Nanobody designs against a putative quinol monooxygenase from Alphaproteobacteria

Target sequence: MTQRDQLTAAEIRLIAIVQAKPGHEEAVADILKGAVELSRNEEGCLEYSLHRDREAAGRFVFIECWANADALAAHEQTAHFLHLGELLPQHIDGAVDILKLQSLY

Starting nanobody, numbered sequentially along the chain: QVQLQESGGGLVMTGGSLRLSCAVSGRTYGIFEMAWFRQAPGKEREFVSGMYLYSDKTYSADSVKDRFTISRDKTKNTVYLQMNSLKPEDTAVYYCAAGGLFRTSSRDSPESYAYWGQGTQVTVSS

Here is the predicted structure of the unmutated complex.
């Protein structure tokens, strides 16, 4: 294990990909924006940013980093996270894809 | 807490049809995707067909896409697999599976699904 690997060993880095149904792009954008500031204020949140695909207006991406597995687990129990689960299903075109990442550099 | 119960399996002749049912009960509010998998003797469990419950979008493995159709009855919390033009190589135990809103592996992977039924045997004879 390199020094860099040890420095990131506890951190959880992930991408969440949300695909809006045709015609629901702005509704999804508004729903997702509502979680950003609350998530950024959580203990253990190191990065939480929302992005829109420049080439596909209905595809949204969260780029996230959490201090450790416990911080991510706590995030998934927050009211604002659970609220996303209540609002999103009717507006999206499939389950949210989560890619947990290992940094190579 | 979520329970999946398959039914409708059995013995059928080559070229025949069969409809499998998967009844979903218990705490169903956490279920957003449903899929059918199958496992033949000596083989790994493989994806057959799936759907997102809040849209009309469905997906099927290439080997069955022209013969099998997944569907659901919202009023009965039941998902179906209509299997037509059955072949001996379709012989397997068929499993119903359910996943949440957040998918951490591919749709084709059993790891994406948290809940499983007990399976129903489908046997296609020559």
């Amino acid at each position: 294990m390199t020094q860099r690997d040890q420095l990131t060993a506890a951190e959880i880095r992930l991408i969440a990909i949300v695909q809006a149904k045709p015609g629901h792009e702005e509704a999804v954008a508004d729903i997702l924006k509502g979680a950003v500031e609350l998530s950024r204020n959580e203990e253990g949140c190191l990065e939480y940013s929302l992005h829109r695909d420049r080439e596909a207006a209905g595809r949204f991406v969260f780029i996230e980093c959490w201090a450790n597995a416990d911080a991510l687990a706590a995030h998934e129990q927050t009211a604002h996270f659970l609220h996303l689960g209540e609002l999103l299903p009717q507006h999206i075109d499939g389950a949210v894809d989560i890619l947990k990442l290992q940094s190579l550099y | 807490q979520v329970q999946l119960q398959e039914s409708g399996g059995g013995l059928v002749m080559t070229g025949g049809s069969l409809r499998l049912s998967c009844a979903v009960s218990g705490r169903t509010y956490g279920i957003f995707e449903m899929a059918w998998f199958r496992q033949a003797p000596g083989k790994e469990r493989e994806f057959v067909s799936g759907m997102y419950l809040y849209s009309d979008k469905t997906y099927s493995a290439d080997s069955v896409k022209d013969r099998f159709t997944i569907s659901r009855d919202k009023t009965k919390n039941t998902v179906y697999l209509q299997m037509n033009s059955l072949k001996p190589e379709d012989t397997a135990v068929y499993y119903c599976a359910a996943g949440g809103l957040f998918r951490t592996s591919s749709r084709d992977s059993p790891e994406s699904y948290a809940y499983w039924g007990q399976g129903t045997q489908v046997t296609v004879s020559s």

Every structure and every effect on binding described here is a computed prediction, not a measurement.

Design 1. Y54V and R103H are together predicted to diminish binding sharply relative to the starting nanobody, our first reference. In that reference, Tyr54 of CDR2 rests on the target's Pro89 and Gln90. Arg103 of CDR3 forms a salt bridge with target Asp97 and backbone hydrogen bonds with Val96 and Ile98. Valine is smaller than tyrosine, and histidine is usually uncharged, but the variant cannot be placed reliably, and neither mutation can be singled out.

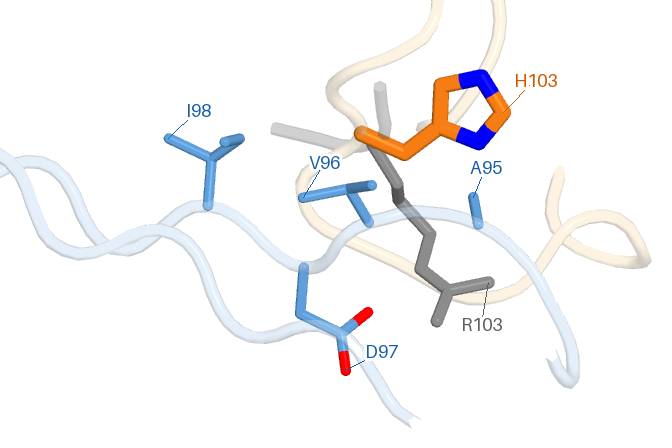
R103H beside target Ala95, Val96, Asp97 and Ile98, with the old side chain gray, the new one orange and target residues blue. Each close-up shows one of several predicted models, with close polar atoms joined by dashes; the description keeps to bonds found in a majority of the models.

Design 2. With S55T and F102R, the modelled interface deteriorates severely. Ser55 in CDR2 only grazes the target's Lys21 and Asp93, whereas Phe102 in CDR3 nestles against its Phe81, Val96 and Ile98. No dependable complex emerges. Putting a charge into that hydrophobic patch is the likelier cause, although the threonine may contribute.

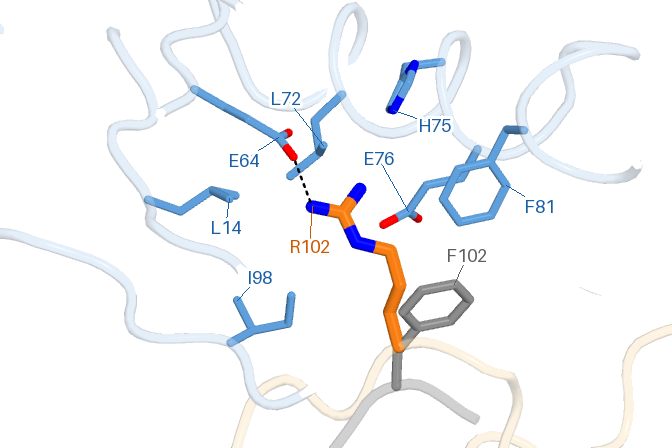
F102R among target residues including Glu76, Phe81 and Ile98.

Design 3. The pair E33A and G100E scores far below the reference. Glu33 in CDR1 lies against target Ala95, which Gly100 in CDR3 just brushes. The variant's placement is uncertain. Alanine would shorten the first contact, and glutamate may crowd a spot where glycine needs almost no room.

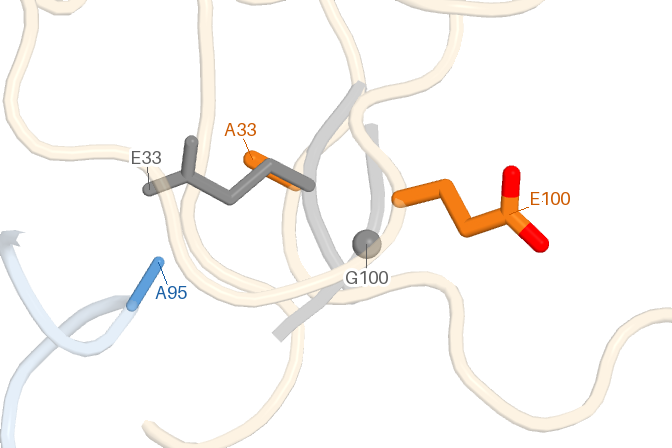
E33A and G100E near target Ala95, with the variant overlaid on the reference pose.

Design 4. F32W alone makes the nanobody much less likely to bind, by the model. Phe32 in CDR1 sits against Pro89 on a target helix, and with tryptophan there the model finds no convincing arrangement. Both side chains are aromatic, so the larger ring system may simply fit poorly.

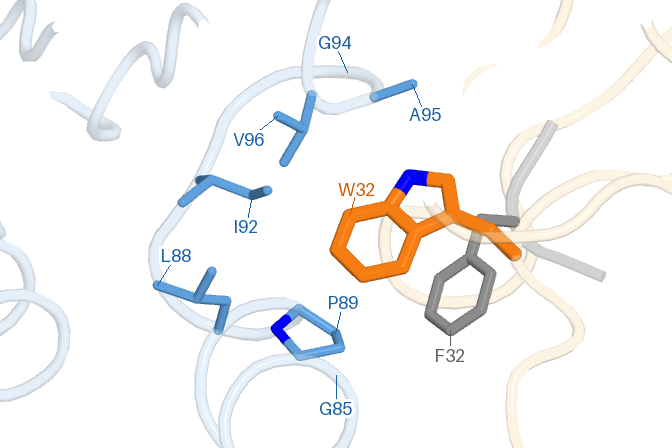
F32W beside target residues including Leu88, Pro89 and Ile92.

Design 5. Y52W with Y54P is predicted to boost binding. In CDR2, Tyr52 hydrogen-bonds to the backbone of target Pro89. Trp52 bonds to the backbone of Ile92 instead and spreads over Pro89, Gly94 and Ala95. Pro54 still touches the target's Pro89 but gives up the tyrosine's backbone bond to Lys21. Nearby, the nanobody's Leu101 trades contact with target Pro89 for Val96, and Glu33 eases off Ala95. The broader ring or a stiffer loop could explain the gain, and both mutations enter the reference.

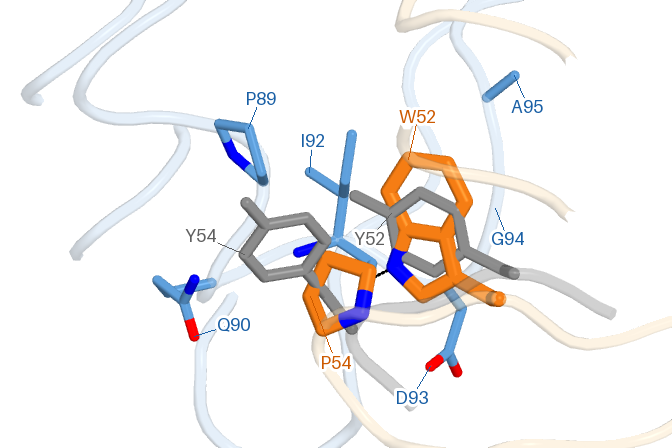
Y52W and Y54P beside target Pro89, Gln90 and Ile92 through Ala95.

Design 6. Combining L101N and R103E is predicted to be strongly deleterious. Leu101 in CDR3 covers the target's Gly85 and Val96, a surface ill suited to polar asparagine. Glutamate at 103 would face target Asp97 with a like charge, replacing attraction with repulsion. Either could be responsible, and the model offers no trustworthy pose to examine.

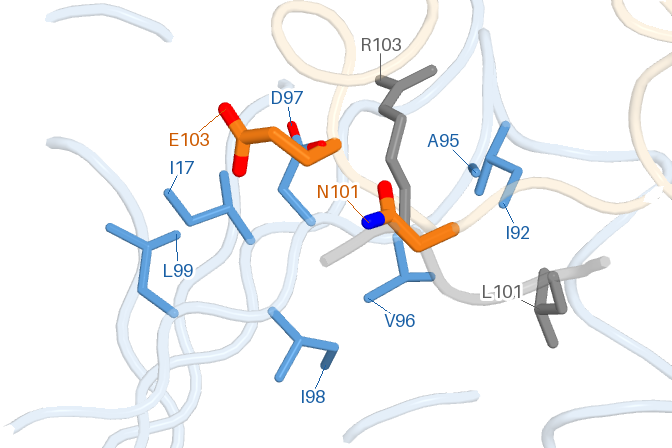
L101N and R103E overlaid on the reference pose, near target residues including Val96, Asp97 and Ile98.

Design 7. R103M by itself scores far below the reference, and the nanobody loses its well-defined placement. Methionine keeps much of arginine's length and flexibility but cannot form a salt bridge with target Asp97. With no second mutation involved, this suggests that the charged tip of Arg103 matters.

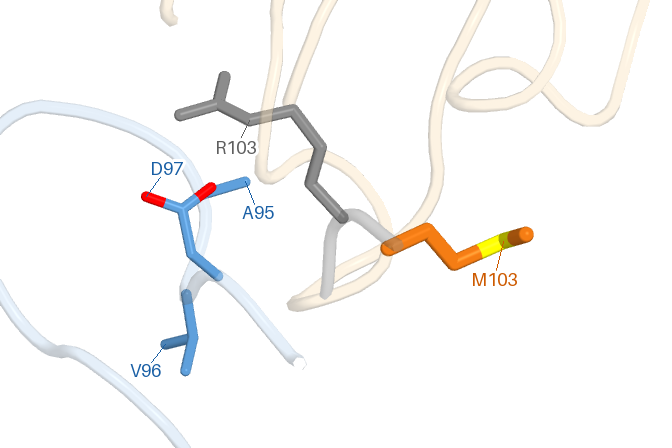
R103M overlaid on the reference pose, beside target Ala95, Val96 and Asp97.

Design 8. The modelled interface deteriorates with E33V and R103I. Val33 makes no lasting contact where Glu33 skimmed the target's Gly94 and Ala95. Ile103 keeps the backbone bonds to target Val96 and Ile98 and leans on Ala95 and Asp97, but the salt bridge is gone. The drop is milder than with methionine, perhaps because β-branched isoleucine favors the extended backbone needed to pair with a strand.

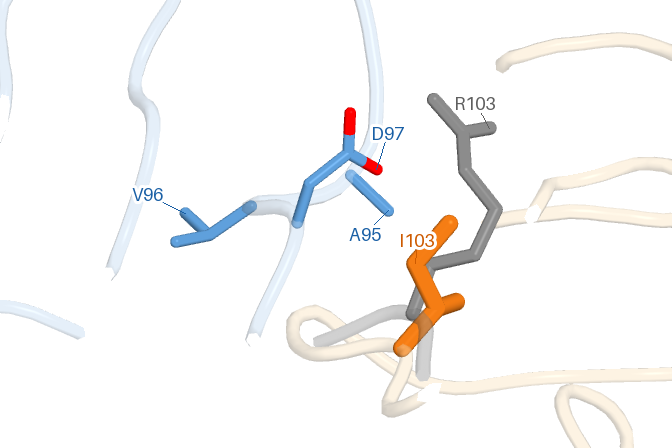
R103I beside target Ala95, Val96 and Asp97.

Design 9. T104S is predicted to be neutral. Threonine and serine at this CDR3 position both sit at the fringe of target Ile98, so the missing methyl group apparently does little. The nanobody's Leu101 loosens from target Val96 without evident cost. The reference keeps threonine.

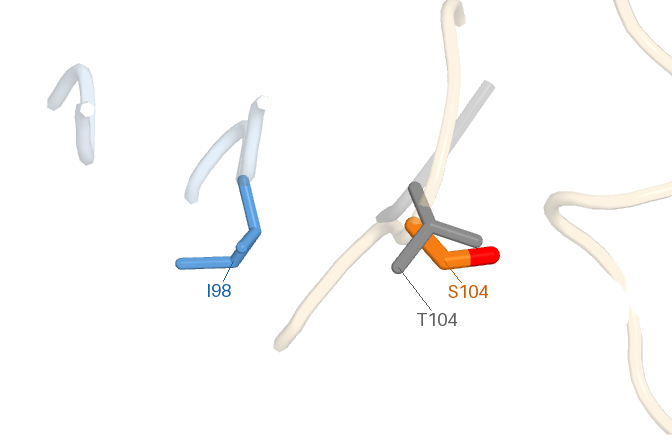
T104S near target Ile98.

Design 10. T104Y makes the nanobody more likely to bind, by the model. Where threonine hardly reaches target Ile98, tyrosine lies firmly against it. The ring probably helps by burying more of this hydrophobic strand residue, which the nanobody's Phe102 also contacts. Tyr104 is carried forward in the new reference.

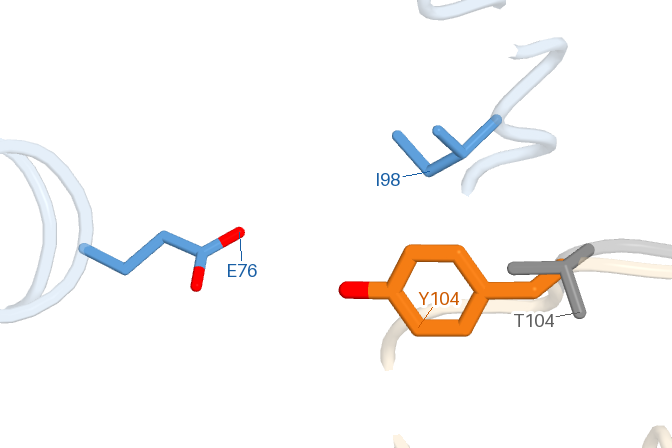
T104Y with target Glu76 and Ile98.

Design 11. S105A scores level with the reference. Ser105 in CDR3 has no consistent partner on the target, and alanine comes only into glancing contact with Asp97. The hydroxyl seems unimportant at this edge of the interface, and the mutation is not kept.

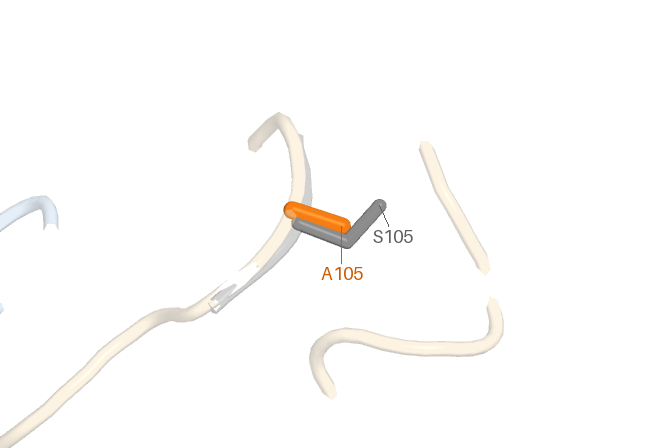
S105A, with no target residue close enough to be drawn.

Design 12. F32W together with R103Y is predicted to diminish binding greatly. Trp32 still meets target Pro89, and Tyr103 preserves the backbone bonds to Val96 and Ile98. However, the salt bridge to target Asp97 disappears, as does the one between the nanobody's Lys57 and target Asp93. Lost charge pairing is a plausible cause, but F32W is already deleterious alone, so the tyrosine's share is unclear.

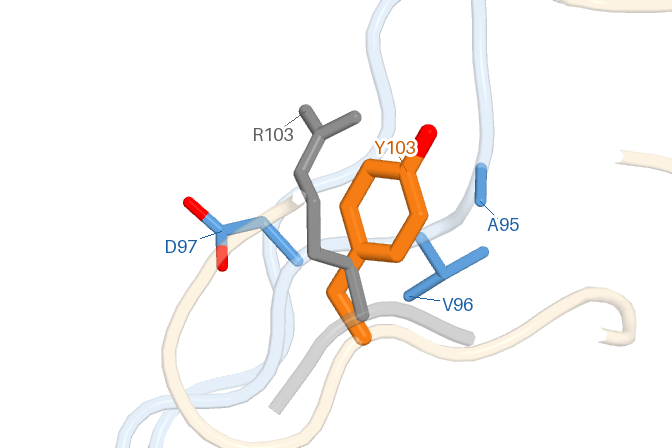
R103Y beside target Ala95, Val96 and Asp97.

Design 13. With W52Q and S106P, the modelled interface improves. Glutamine gives up the tryptophan's broad coverage, but hydrogen-bonds to target Asp93 and stays against Gly94. The nanobody's Phe32 now extends over the target's Ile92, Gly94 and Ala95, possibly using space the tryptophan has vacated. This comes with some losses, as Pro54 leaves target Pro89 and Gln90, and Lys57 drops its bridge to Asp93. Position 106 in CDR3 has no stable target contact before or after, so any help from proline would be indirect, perhaps through loop rigidity. Both mutations join the reference.

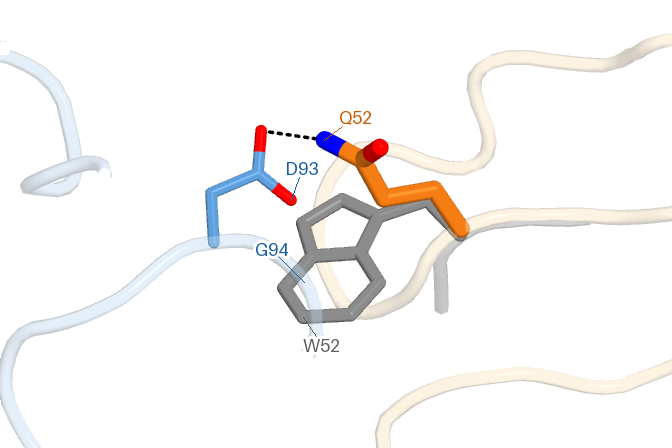
W52Q beside target Asp93 and Gly94, with the previous nanobody overlaid on the new pose.

Design 14. F32V is predicted to be deleterious. Valine retains the target's Gly94 and Ala95 but falls short of Pro89 and Ile92. The nanobody's Glu33 also loses its packing and hydrogen bond at target Ala95, and Phe102 slips off Ile98. Leu101 gains contact with target Leu88, Ile92 and Val96, which apparently does not compensate.

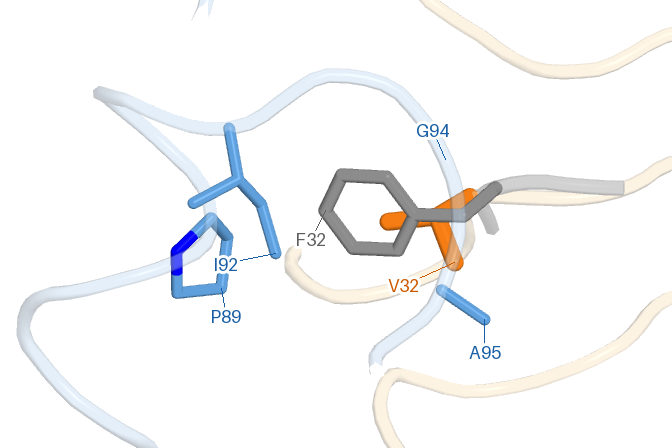
F32V with target Pro89, Ile92, Gly94 and Ala95.

Design 15. Y104W leaves predicted binding essentially unchanged. Tryptophan keeps the contact with target Ile98 and reaches Glu76 on a helix, while the neighboring Phe102 loses its own hold on Ile98. Gain and loss may cancel. Either ring appears acceptable, and the reference retains tyrosine.

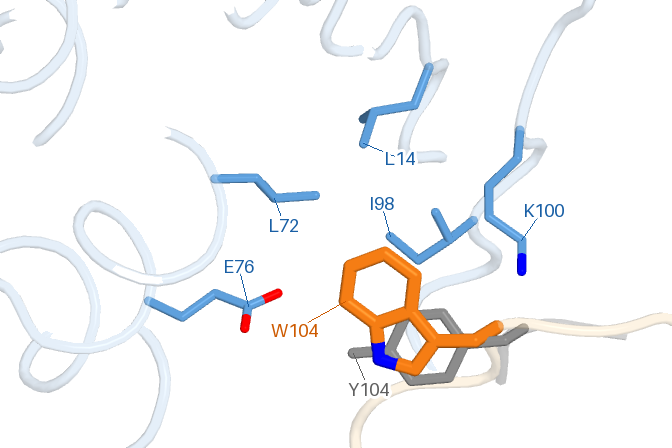
Y104W among target Leu14, Leu72, Glu76, Ile98 and Lys100.

Design 16. Under R103W, the modelled interface deteriorates drastically, with no credible docking arrangement. Arg103 both lies along target Asp97 and pairs with its charge. Tryptophan is bulky and neutral, and the result supports the inference that surface area cannot replace that pairing.

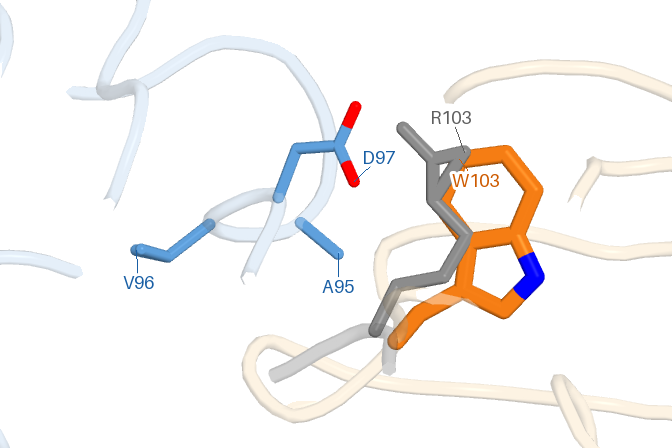
R103W overlaid on the reference pose, beside target Ala95, Val96 and Asp97.

Design 17. G100K with F102L is much less likely to bind, by the model. The nanobody shifts position, and neither new side chain keeps a steady hold on the target. Its Glu33, Leu101 and Arg103 lose their packing on target Ala95, Gly85 and Asp97, respectively. Lysine may be too large for the glycine's place near Ala95, although leucine also removes the ring that met target Phe81.

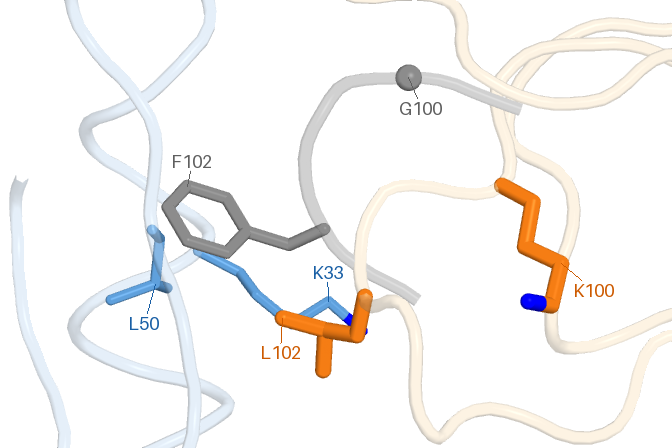
G100K and F102L with target Lys33 and Leu50, the reference nanobody overlaid on the new pose.

Design 18. F32T with F102L scores about the same as the reference. Like valine, Thr32 touches only the target's Gly94 and Ala95, and Glu33 again lets go of Ala95. Leu102 keeps target Val96 but loses Phe81 and Ile98, while Arg103 moves its packing from Asp97 to Ala95. The contacts do not explain why these losses are tolerated when F32V is not. Leucine can evidently serve at 102 in this setting, which points toward G100K as the main problem in design 17. Neither mutation is kept.

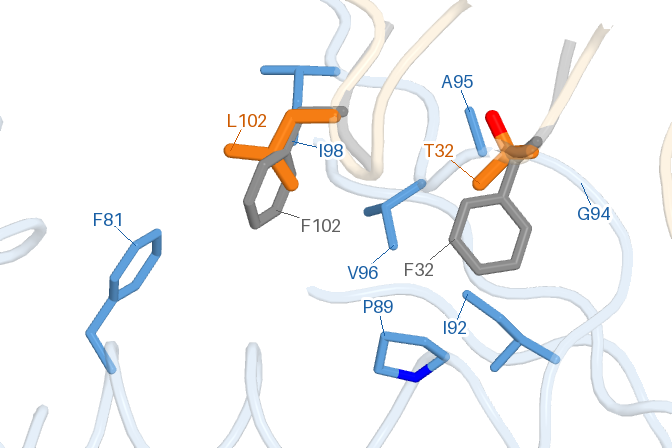
F32T and F102L with target residues including Phe81, Pro89, Ile92, Val96 and Ile98.

The best nanobody overall is design 13, which carries Y52Q, Y54P, T104Y and S106P relative to the start. It scores far above the starting nanobody, and its interface is modelled with confidence.

Final sequence: QVQLQESGGGLVMTGGSLRLSCAVSGRTYGIFEMAWFRQAPGKEREFVSGMQLPSDKTYSADSVKDRFTISRDKTKNTVYLQMNSLKPEDTAVYYCAAGGLFRYSPRDSPESYAYWGQGTQVTVSS

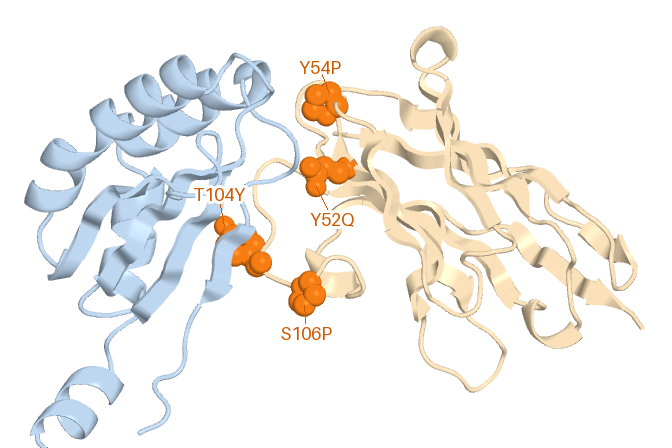
The final complex, with the target pale blue, the nanobody pale orange and side chains that differ from the start shown as orange spheres.

The predictions favor a CDR3 that runs along the target's strand, with the backbones of Leu101 and Arg103 hydrogen-bonded to target Val96 and Ile98. Arginine is the clear preference at 103, opposite target Asp97, since every design replacing it scores lower. Hydrophobic side chains suit the neighboring positions: Leu101 against target Gly85 and Pro89, Phe102 against Phe81, Val96 and Ile98, and tyrosine or tryptophan at 104 against Ile98.

At the target's loop from Ile92 to Ala95, the model favors a mix of packing and hydrogen bonds. In CDR1, Phe32 covers the loop and adjacent Pro89, while Glu33 bonds to the backbone of Ala95. In CDR2, polar Gln52 and Ser55 bond to target Asp93, the backbone of Leu53 bonds to Gly94, and Pro54 rests against Lys21 and Asp93.

By the same predictions, it is best to avoid neutral or acidic residues at nanobody position 103, and tryptophan or valine at 32, although threonine there is tolerated alongside Leu102. Long charged residues at 100, asparagine at 101 and arginine at 102 also look unfavorable, with the caution that each appears only together with another mutation.